An arginine in a loop of the target, a quercetin dioxygenase-like cupin family protein from Streptosporangiaceae, marks this binding site. Beside it run strands bearing leucine, valine, histidine and glutamate side chains.

Target sequence: MGDEGEPISFLGRRLPAAFELHVVVVAPGGVHAYDGAEWRDAIVLVEHGVIELVYSAGGGRVCETGDVMWLDGLPVRAMRNTRDEPVVLVAVSRRDADRA

Starting antibody Fv: VH: EVQLVESGGGLVQPGGSLRLSCAASGFVFSVFSMNWVRQAPGKGLEWVGEIKSKANGYTTHYAESVKGRFTISRDDSKNSLYLQMNSLKTEDTAVYYCARLVKDAGIRSEENFREDPWGQGTTVTVSS VL: DIVMTQTPLSLSVTPGQPASISCKSSQSLVDEYGINLLNWVLQKPGQSPQRLIYEASNRDSGVPDRFSGSGSGTDFTLKISRVEAEDVGVYYCMQDLNLYTFGQGTKLEIK

The two are predicted to dock like this:
Amino acid sequence: MGDEGEPISFLGRRLPAAFELHVVVVAPGGVHAYDGAEWRDAIVLVEHGVIELVYSAGGGRVCETGDVMWLDGLPVRAMRNTRDEPVVLVAVSRRDADRA
Amino acid sequence: EVQLVESGGGLVQPGGSLRLSCAASGFVFSVFSMNWVRQAPGKGLEWVGEIKSKANGYTTHYAESVKGRFTISRDDSKNSLYLQMNSLKTEDTAVYYCARLVKDAGIRSEENFREDPWGQGTTVTVSS
Amino acid sequence: DIVMTQTPLSLSVTPGQPASISCKSSQSLVDEYGINLLNWVLQKPGQSPQRLIYEASNRDSGVPDRFSGSGSGTDFTLKISRVEAEDVGVYYCMQDLNLYTFGQGTKLEIK
């Protein structure tokens, strides 16, 4: 409803100073090794493309443009792009308050 | 390598039309808002308009001086930005730049997402 | 519309001397998060523009630390602590709070 009229994108959007963006691009056919610290405590959005989360025990989950994820605690070992287009993943997290 | 290359400039009479193109490479074009900026001879920079990404609805905005006469569009499958200029006036004579203007409040990890690349410009001359 | 006014419009500087450029906006450039949405852009002779400063005081990657931006609200300043020959060109302030508006530009020359 009202959600269809609002953009689902962090790129090109102002964020409060307490927050930061982490951007990862996975090339066509590429694989991004999963590091939990890279994605910890972050809201992760698929900004463009289709990415597969590959699980440690096998299997996976396909995430599409517009999907929002919370990856903490998930048994992901890799993020794989099997498509011909690049994938853009954006993670929004809070900046470290102790250094402010 | 991030690049923006404009083309399509030329000489046109007042009241005429012209279409400019901008070819993008070296970045994921489809996730960015894109802009046209112009510079009249001997004058400063003037923002012309923007078109937002697909995720932001391809929404367009224009400077008042060009509203109703200029139309910005994009083709993400061709990594291309366009400017259709109609009802041209002598005041529209300028070098036209394609630019990515990023409102970056804290992007890290990907250097090319912080850059505001500009093309080399294409010259439009509106003269009798 | 937000109007951006720069002073001076022209500046001649001996190498090694400081330079200062003022930019005033017709409205406050502070957003809802307290951030000043003011940028400084340089166009070197024969080149396309490039951004130097964003959010009033943050240097872009690769910009020497002799460039500094300051100010808030409606009054902003770009300073170059020691001007070098490579700094020649036209400096623009640009607001990005509501769409985009450039100042008139300040031409920096070496004497």
């Amino acid at each position: 409803m009202g959600d269809e009229g609002e953009p689902i994108s962090f790129l090109g959007r102002r964020l409060p100073a307490a927050f930061e963006l982490h951007v990862v691009v996975v090339a066509p056919g590429g694989v991004h090794a999963y590091d939990g610290a890279e994605w910890r405590d972050a809201i992760v959005l698929v900004e463009h493309g289709v990415i597969e989360l590959v699980y440690s025990a096998g299997g996976g989950r396909v995430c599409e443009t517009g999907d929002v994820m919370w990856l903490d605690g998930l048994p992901v070992r890799a993020m794989r792009n099997t498509r011909d287009e690049p994938v853009v993943l954006v993670a929004v997290s809070r900046r470290d308050a102790d250094r402010a | 390598e991030v690049q923006l290359v404009e083309s399509g400039g030329g000489l046109v009479q007042p009241g005429g039309s012209l279409r400019l193109s901008c070819a993008a490479s070296g970045f994921v074009f489809s996730v960015f808002s894109m802009n046209w900026v112009r510079q009249a001879p001997g004058k400063g920079l003037e923002w012309v308009g923007e078109i937002k990404s697909k995720a932001n609805g391809y929404t367009t905005h224009y400077a008042e001086s060009v509203k109703g006469r200029f139309t910005i569009s994009r083709d993400d499958s061709k990594n291309s930005l366009y400017l259709q200029m109609n009802s041209l006036k002598t005041e529209d004579t300028a070098v036209y730049y394609c630019a990515r203007l990023v409102k970056d409040a804290g992007i890290r990890s990907e250097e090319n997402f912080r850059e505001d690349p500009w093309g080399q410009g294409t010259t439009v001359t509106v003269s009798s | 519309d937000i109007v951006m006014t720069q002073t001076p419009l022209s500046l001649s500087v001996t190498p090694g001397q400081p330079a200062s450029i003022s930019c005033k906006s017709s409205q406050s450039l502070v957003d809802e998060y307290g951030i000043n949405l003011l940028n400084w852009v340089l166009q070197k002779p024969g080149q396309s523009p490039q951004r130097l400063i964003y959010e009033a005081s943050n240097r872009d990657s690769g910009v020497p630390d002799r460039f500094s931006g300051s100010g808030s609200g409606t009054d902003f300043t770009l300073k170059i602590s020691r001007v070098e020959a490579e700094d020649v060109g036209v400096y623009y302030c640009m607001q990005d709070l509501n769409l985009y508006t450039f100042g008139q530009g300040t031409k920096l020359e070496i004497k």

All structures and binding outcomes here are computed predictions, with nothing measured. Binder residues are labelled VH or VL and numbered sequentially along each chain; unlabelled residues belong to the target. Each variant is built on and compared with the current lead, initially the starting design.

## Variant 1: VH 109

Q: VH S109, in CDR-H3, rests against the target's H22 and hydrogen-bonds to it. Claim: S to I at position 109 makes a better binder. Agree or disagree?

A: Disagree; predicted binding is far worse, and no reliable bound structure emerges. Isoleucine lacks the hydroxyl, and its branched side chain may crowd the strand.

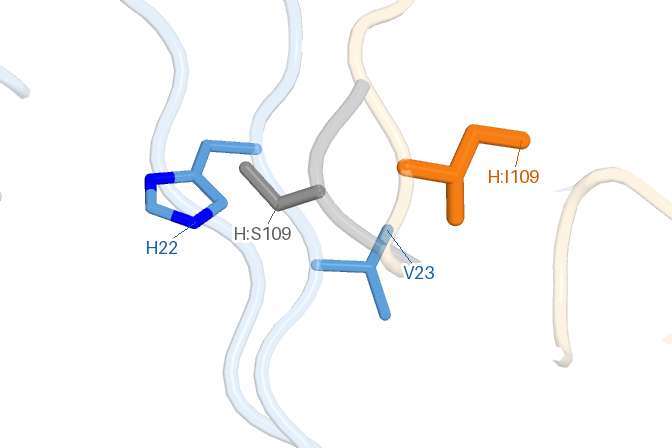
S to I at VH position 109, with the old side chain gray, the new one orange, and target H22 and V23 blue. Dashes in these pictures mark polar contacts in a single prediction; a bond that most other predictions lack is treated as absent in the text.

## Variant 2: VH 31 and VL 33

Q: VH V31 touches L11, E47 and H48, while VL Y33 lies along R14, L15 and P16. Any binding penalty from V to M at VH position 31 with Y to W at VL position 33?

A: Yes, a large predicted penalty. The antibody cannot be placed with confidence. Either larger side chain could be too bulky.

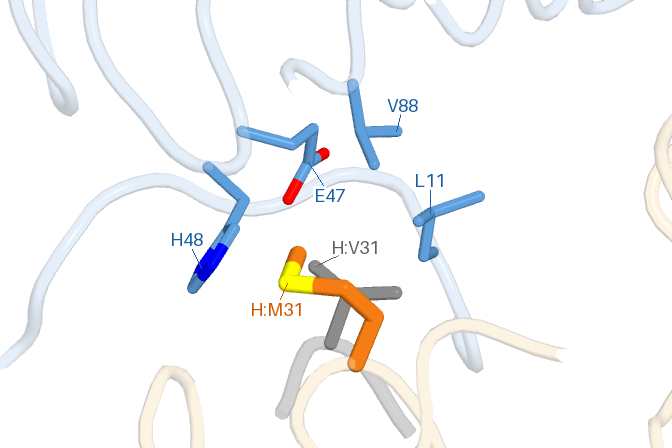
V to M at VH position 31, with target L11, E47, H48 and V88.

## Variant 3: VH 30 and VL 35

Q: VH S30 hydrogen-bonds to H48, and VL I35 grazes R14 and A17. S to A at VH position 30 with I to Y at VL position 35: good idea or bad?

A: Good idea; predicted affinity rises sharply, and this becomes the current lead. VL Y35 lies against R14 and hydrogen-bonds to the backbone of L15 and A17, while VH A30 only brushes H48. R14 trades its salt bridge with VL D31 for one with VL D96. The tyrosine's hold on the loop plausibly helps, though neither substitution is tested alone.

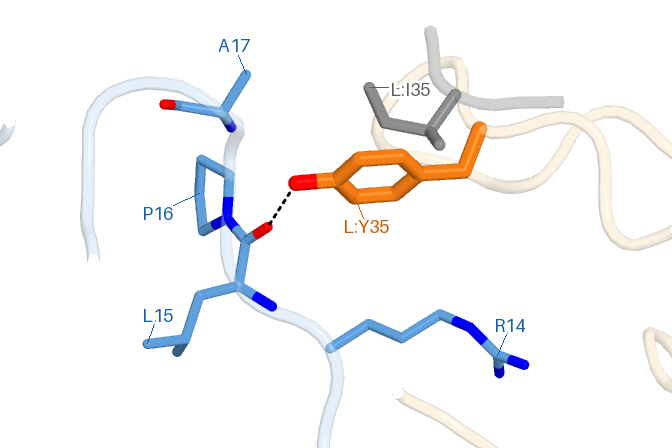
I to Y at VL position 35, with target R14, L15, P16 and A17.

## Variant 4: VH 105 and 108

Q: In the current lead, VH A105 has no stable contact and VH R108 just reaches L21. Do A to T at position 105 and R to I at position 108 leave affinity intact?

A: Predicted affinity actually increases, and both are carried forward. VH T105 skims R14. VH I108 contacts E20 and H22 and pairs its backbone with that of L21. VH E110 settles onto V23 and V25, although VH S109 loses its packing against H22. Together, the substitutions may seat CDR-H3 better along the strand.

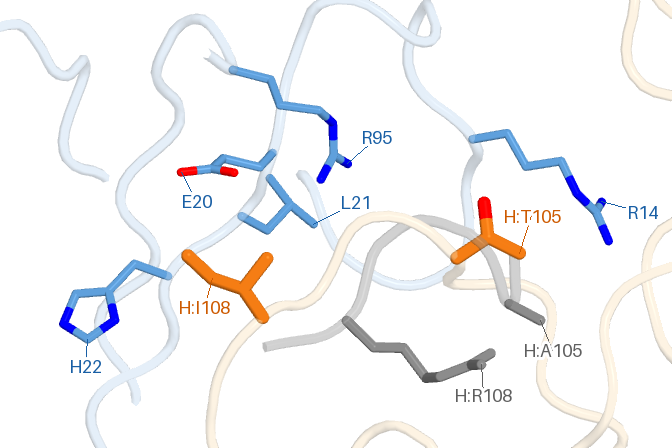
R to I at VH position 108 and A to T at VH position 105, with the old binder overlaid on the new pose beside target R14, E20, L21 and H22.

## Variant 5: VL 33

Q: VL Y33, in CDR-L1, covers R14, L15 and P16. Is binding gained or reduced with Y to F at position 33?

A: Neither; predicted binding is about the same, so the current lead stays. Phenylalanine keeps those contacts, suggesting that the hydroxyl adds little.

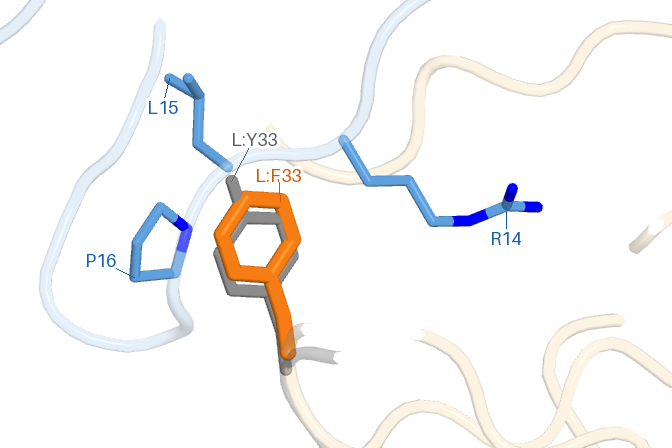
Y to F at VL position 33, with target R14, L15 and P16.

## Variant 6: VH 28 and VL 33

Q: VH V28 meets V25, P86 and V88, and VL Y33 covers R14 to P16. Claim: V to T at VH position 28 with Y to F at VL position 33 improves binding. Agree or disagree?

A: Disagree; modelled binding is far worse. VL F33 keeps its contacts, but VH T28 loses V25. Since the VL substitution is neutral alone, the likely cause is threonine's polar hydroxyl on a hydrophobic patch.

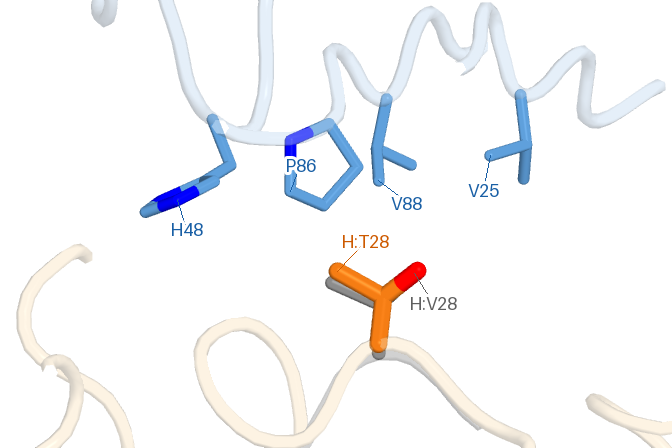
V to T at VH position 28, with target V25, H48, P86 and V88.

## Variant 7: VH 104 and 106

Q: VH D104 touches L11 and G12 and hydrogen-bonds to the backbone of G12 and R13. VH G106 pairs with the L21 backbone. Any penalty from D to N at position 104 with G to N at position 106?

A: None is predicted, and no bonus either; neither is kept. VH N106 retains the pairing, contacts L15 and L21, and bonds to the backbone of L15, P16 and F19. However, VH N104 only brushes R13 and R14, and VH K103 stops packing against R14. Gains and losses may cancel.

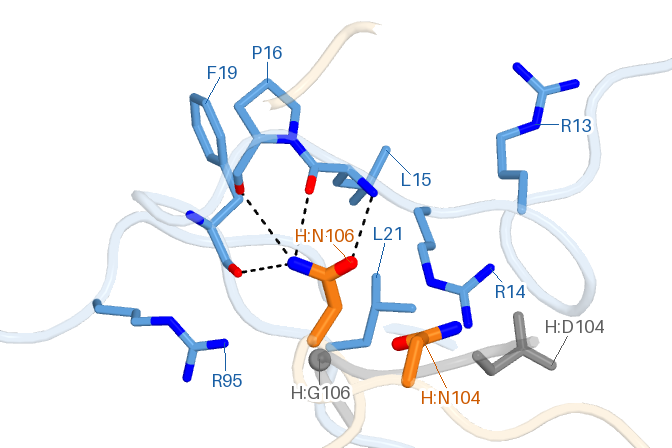
G to N at VH position 106 and D to N at VH position 104, with target R13 to P16, F19 and L21.

## Variant 8: VH 56

Q: VH N56, in CDR-H2, makes glancing contact with S9, L11 and R13. Is N to Y at position 56 a good or bad idea for binding?

A: A good one; computed affinity rises, and the tyrosine joins the current lead. It rests on P7 and S9 and hydrogen-bonds to the L11 backbone, though VH D104 loses its packing against G12. The longer side chain probably spans a gap that asparagine leaves open.

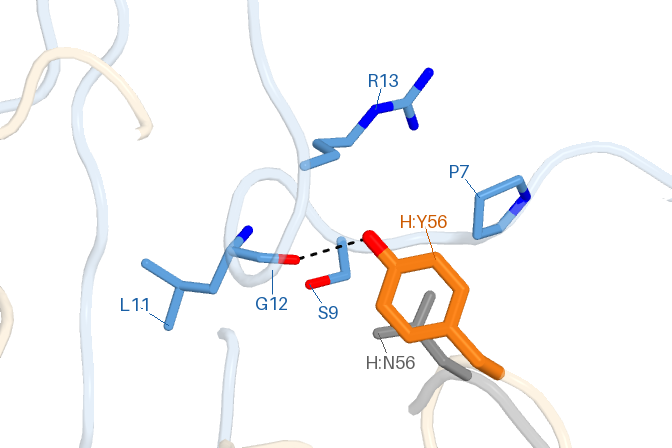
N to Y at VH position 56, with target P7, S9, L11, G12 and R13.

## Variant 9: VH 31

Q: VH V31, in CDR-H1, sits among L11, H48 and V88. Does V to Y at position 31 leave affinity intact?

A: No, predicted affinity drops steeply, with no dependable bound structure. Taken with the methionine in variant 2, this suggests little room for a large side chain.

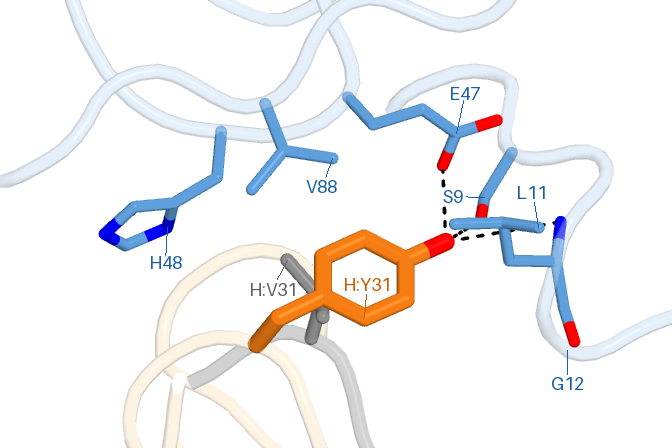
V to Y at VH position 31, with target L11, E47, H48 and V88.

## Variant 10: VL 33

Q: VL Y33 still lies along R14, L15 and P16. With VH Y56 present, is binding gained or reduced by Y to F at VL position 33?

A: Neither; expected binding is essentially unchanged, and tyrosine stays. Phenylalanine holds the same contacts, and VH I108 picks up H22. Again the ring seems sufficient.

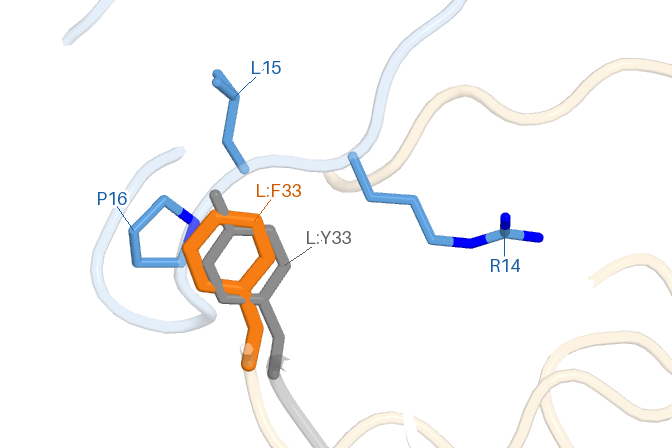
Y to F at VL position 33, beside target R14, L15 and P16.

## Variant 11: VH 31 and 109

Q: VH V31 contacts L11, H48 and V88, while VH S109 hydrogen-bonds to H22 and the V23 backbone. Claim: V to T at position 31 with S to K at position 109 beats the current lead. Agree or disagree?

A: Disagree; it is predicted to bind worse. VH T31 loses L11. VH K109 gives up serine's bonds, lies along E20 to H22 and takes over the L21 backbone pairing from VH G106, while VH I107 leaves V23. Either a shifted CDR-H3 or added polarity at VH 31 could be responsible.

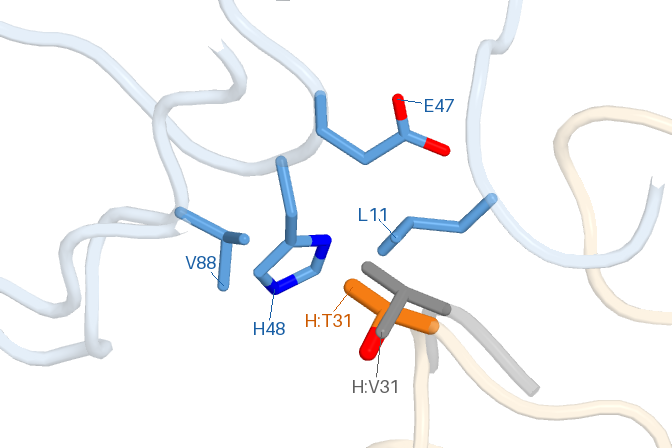
V to T at VH position 31, with target L11, E47, H48 and V88.

## Variant 12: VH 104 and 113

Q: VH D104 now only grazes R13, and VH F113 nestles among L11, V23, V25 and V88. Any penalty from D to E at position 104 with F to N at position 113?

A: Yes, a heavy one is predicted. VH E104 still grazes R13, but VH N113 makes no lasting contact. VH G106 and VH I107 lose L21, and the latter also loses V23. Removing the ring from its hydrophobic patch is the likelier cause, though it is not isolated.

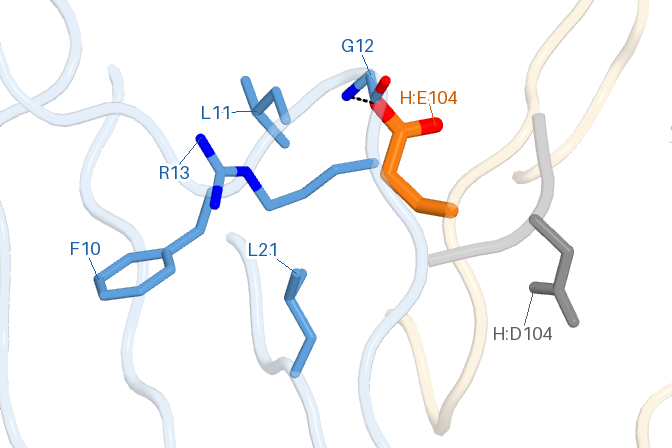
D to E at VH position 104, with target F10 to R13 and L21.

## Variant 13: VH 55 and 107

Q: VH A55 skims P7, I8 and S9, and VH I107 presses on L21 and V23. A to L at position 55 with I to L at position 107: good idea or bad?

A: Bad idea; modelled binding drops. VH L55 contacts I8, S9, E47 and T65. VH L107 leaves V23 to sit on R14, L15 and L21, and backbone pairing with L21 passes from VH 106 and 108 to VH 107 and 109. This apparent slip along the strand may outweigh the added packing.

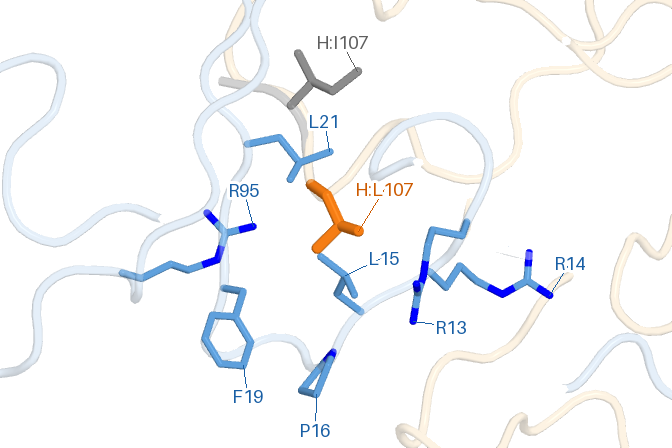
I to L at VH position 107, with target R13 to P16, F19 and L21.

## Variant 14: VH 106 and 108

Q: VH G106 and VH I108 both pair with the L21 backbone, and the isoleucine touches E20. Do G to M at position 106 and I to Y at position 108 leave affinity intact?

A: Yes, predicted affinity holds about steady, and the current lead stands. VH M106 contacts L15 and L21, and VH Y108 spans E20 to H22. Both keep the backbone pairing, which may matter more than extra bulk.

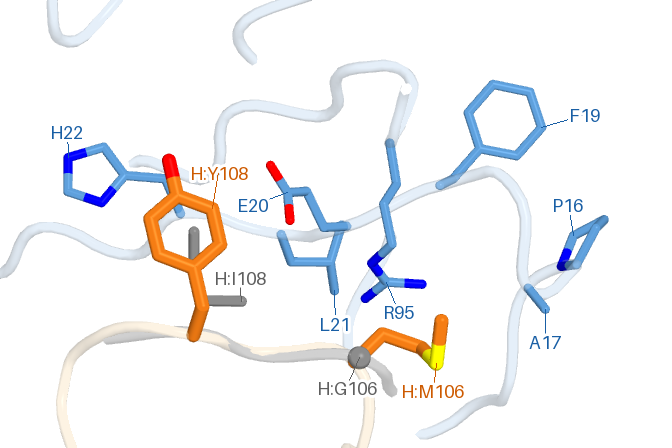
G to M at VH position 106 and I to Y at VH position 108, with target P16, A17 and F19 to H22.

## Variant 15: VH 104 and 110

Q: VH D104 brushes R13, and VH E110 lies across V23 and V25. Is binding gained or reduced with D to E at position 104 and E to I at position 110?

A: Reduced, in the prediction. VH E104 reaches L11 and G12 and bonds to the G12 backbone, while VH I110 keeps V23 but loses V25. Isoleucine may lack the reach, although a cost from VH E104 cannot be excluded.

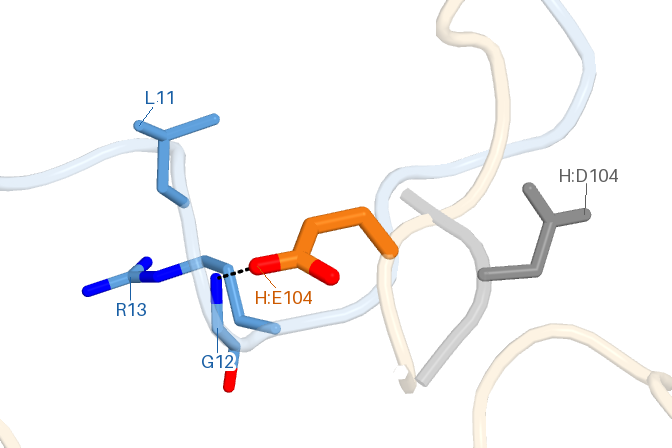
D to E at VH position 104, with target L11, G12 and R13.

## Variant 16: VH 113 and VL 55

Q: VH F113 contacts L11, V23, V25 and V88, and VL E55 forms a salt bridge with R14. Claim: F to Y at VH position 113 with E to D at VL position 55 gives a better binder. Agree or disagree?

A: Disagree; computed binding is weaker. VH Y113 loses L11 and V88, VL D55 loses the salt bridge, and VH G106 no longer pairs with L21. The hydroxyl may suit the nonpolar patch poorly, aspartate may be too short, or both.

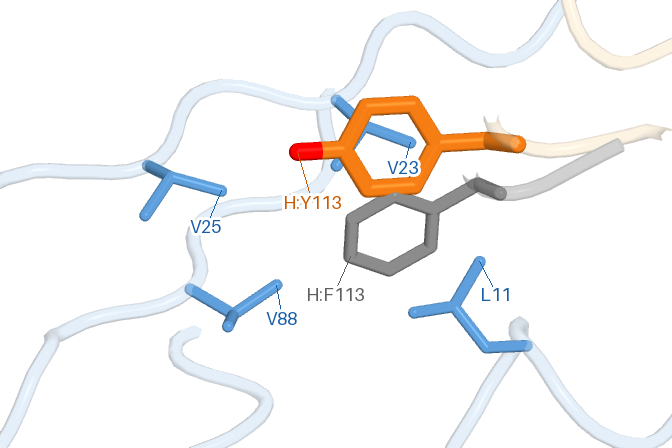
F to Y at VH position 113, with target L11, V23, V25 and V88.

## Variant 17: VH 109 and VL 33

Q: VH S109 bonds to H22 and the V23 backbone, and VL Y33 covers R14 to P16. Any penalty from S to M at VH position 109 with Y to V at VL position 33?

A: Yes, a penalty is predicted. VH M109 contacts E20 and H22, loses serine's bonds and replaces VH G106 in pairing with L21. VL V33 scarcely reaches R14 and P16. Both the shifted CDR-H3 and the missing ring may contribute.

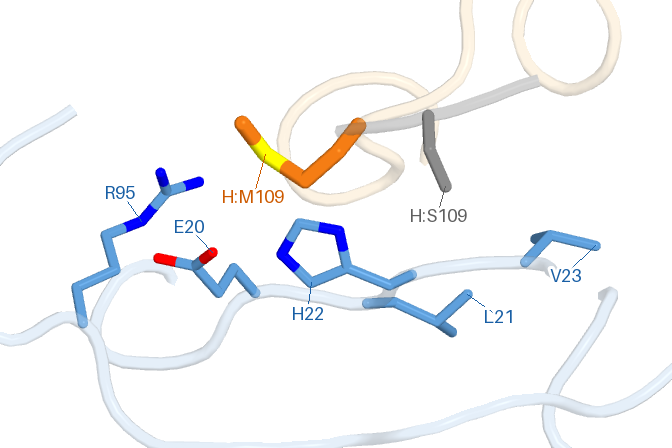
S to M at VH position 109, with target E20 to V23 and R95.

## What the predictions favor

The best design overall is variant 8, predicted to bind far better than the start. It carries VH A30, Y56, T105 and I108, together with VL Y35.

Final sequence: VH: EVQLVESGGGLVQPGGSLRLSCAASGFVFAVFSMNWVRQAPGKGLEWVGEIKSKAYGYTTHYAESVKGRFTISRDDSKNSLYLQMNSLKTEDTAVYYCARLVKDTGIISEENFREDPWGQGTTVTVSS VL: DIVMTQTPLSLSVTPGQPASISCKSSQSLVDEYGYNLLNWVLQKPGQSPQRLIYEASNRDSGVPDRFSGSGSGTDFTLKISRVEAEDVGVYYCMQDLNLYTFGQGTKLEIK

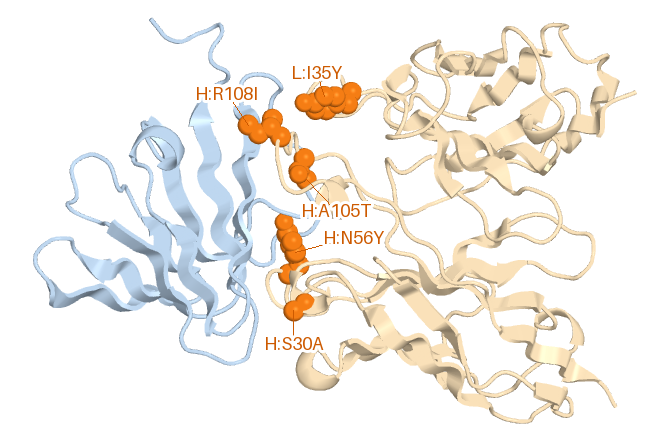
The final complex, with the target pale blue, the binder pale orange and side chains that differ from the start as orange spheres.

Around the target's R14, the predictions favor a tyrosine or phenylalanine ring at VL 33, with VL L37 alongside and salt bridges from VL E55 and VL D96. Tyrosines that both pack and bond to loop backbone appear to suit VH 56 and VL 35, though only the former is tested alone.

Along the strand from E20 to V25, they favor a CDR-H3 that pairs with L21 through VH 106 and 108, where side chains can vary. The preferred neighbors are isoleucine at VH 107, a small hydrogen-bonding serine at VH 109 and a long glutamate at VH 110. The patch formed by L11, V23, V25, P86 and V88 is best matched by nonpolar VH V28, V31 and F113.

The predictions argue against bulk at VH 31 or 109 and polarity at VH 28. Less directly, paired substitutions caution against adding polar groups at VH 31 or 113, shortening VL 55, or sliding CDR-H3 along the strand.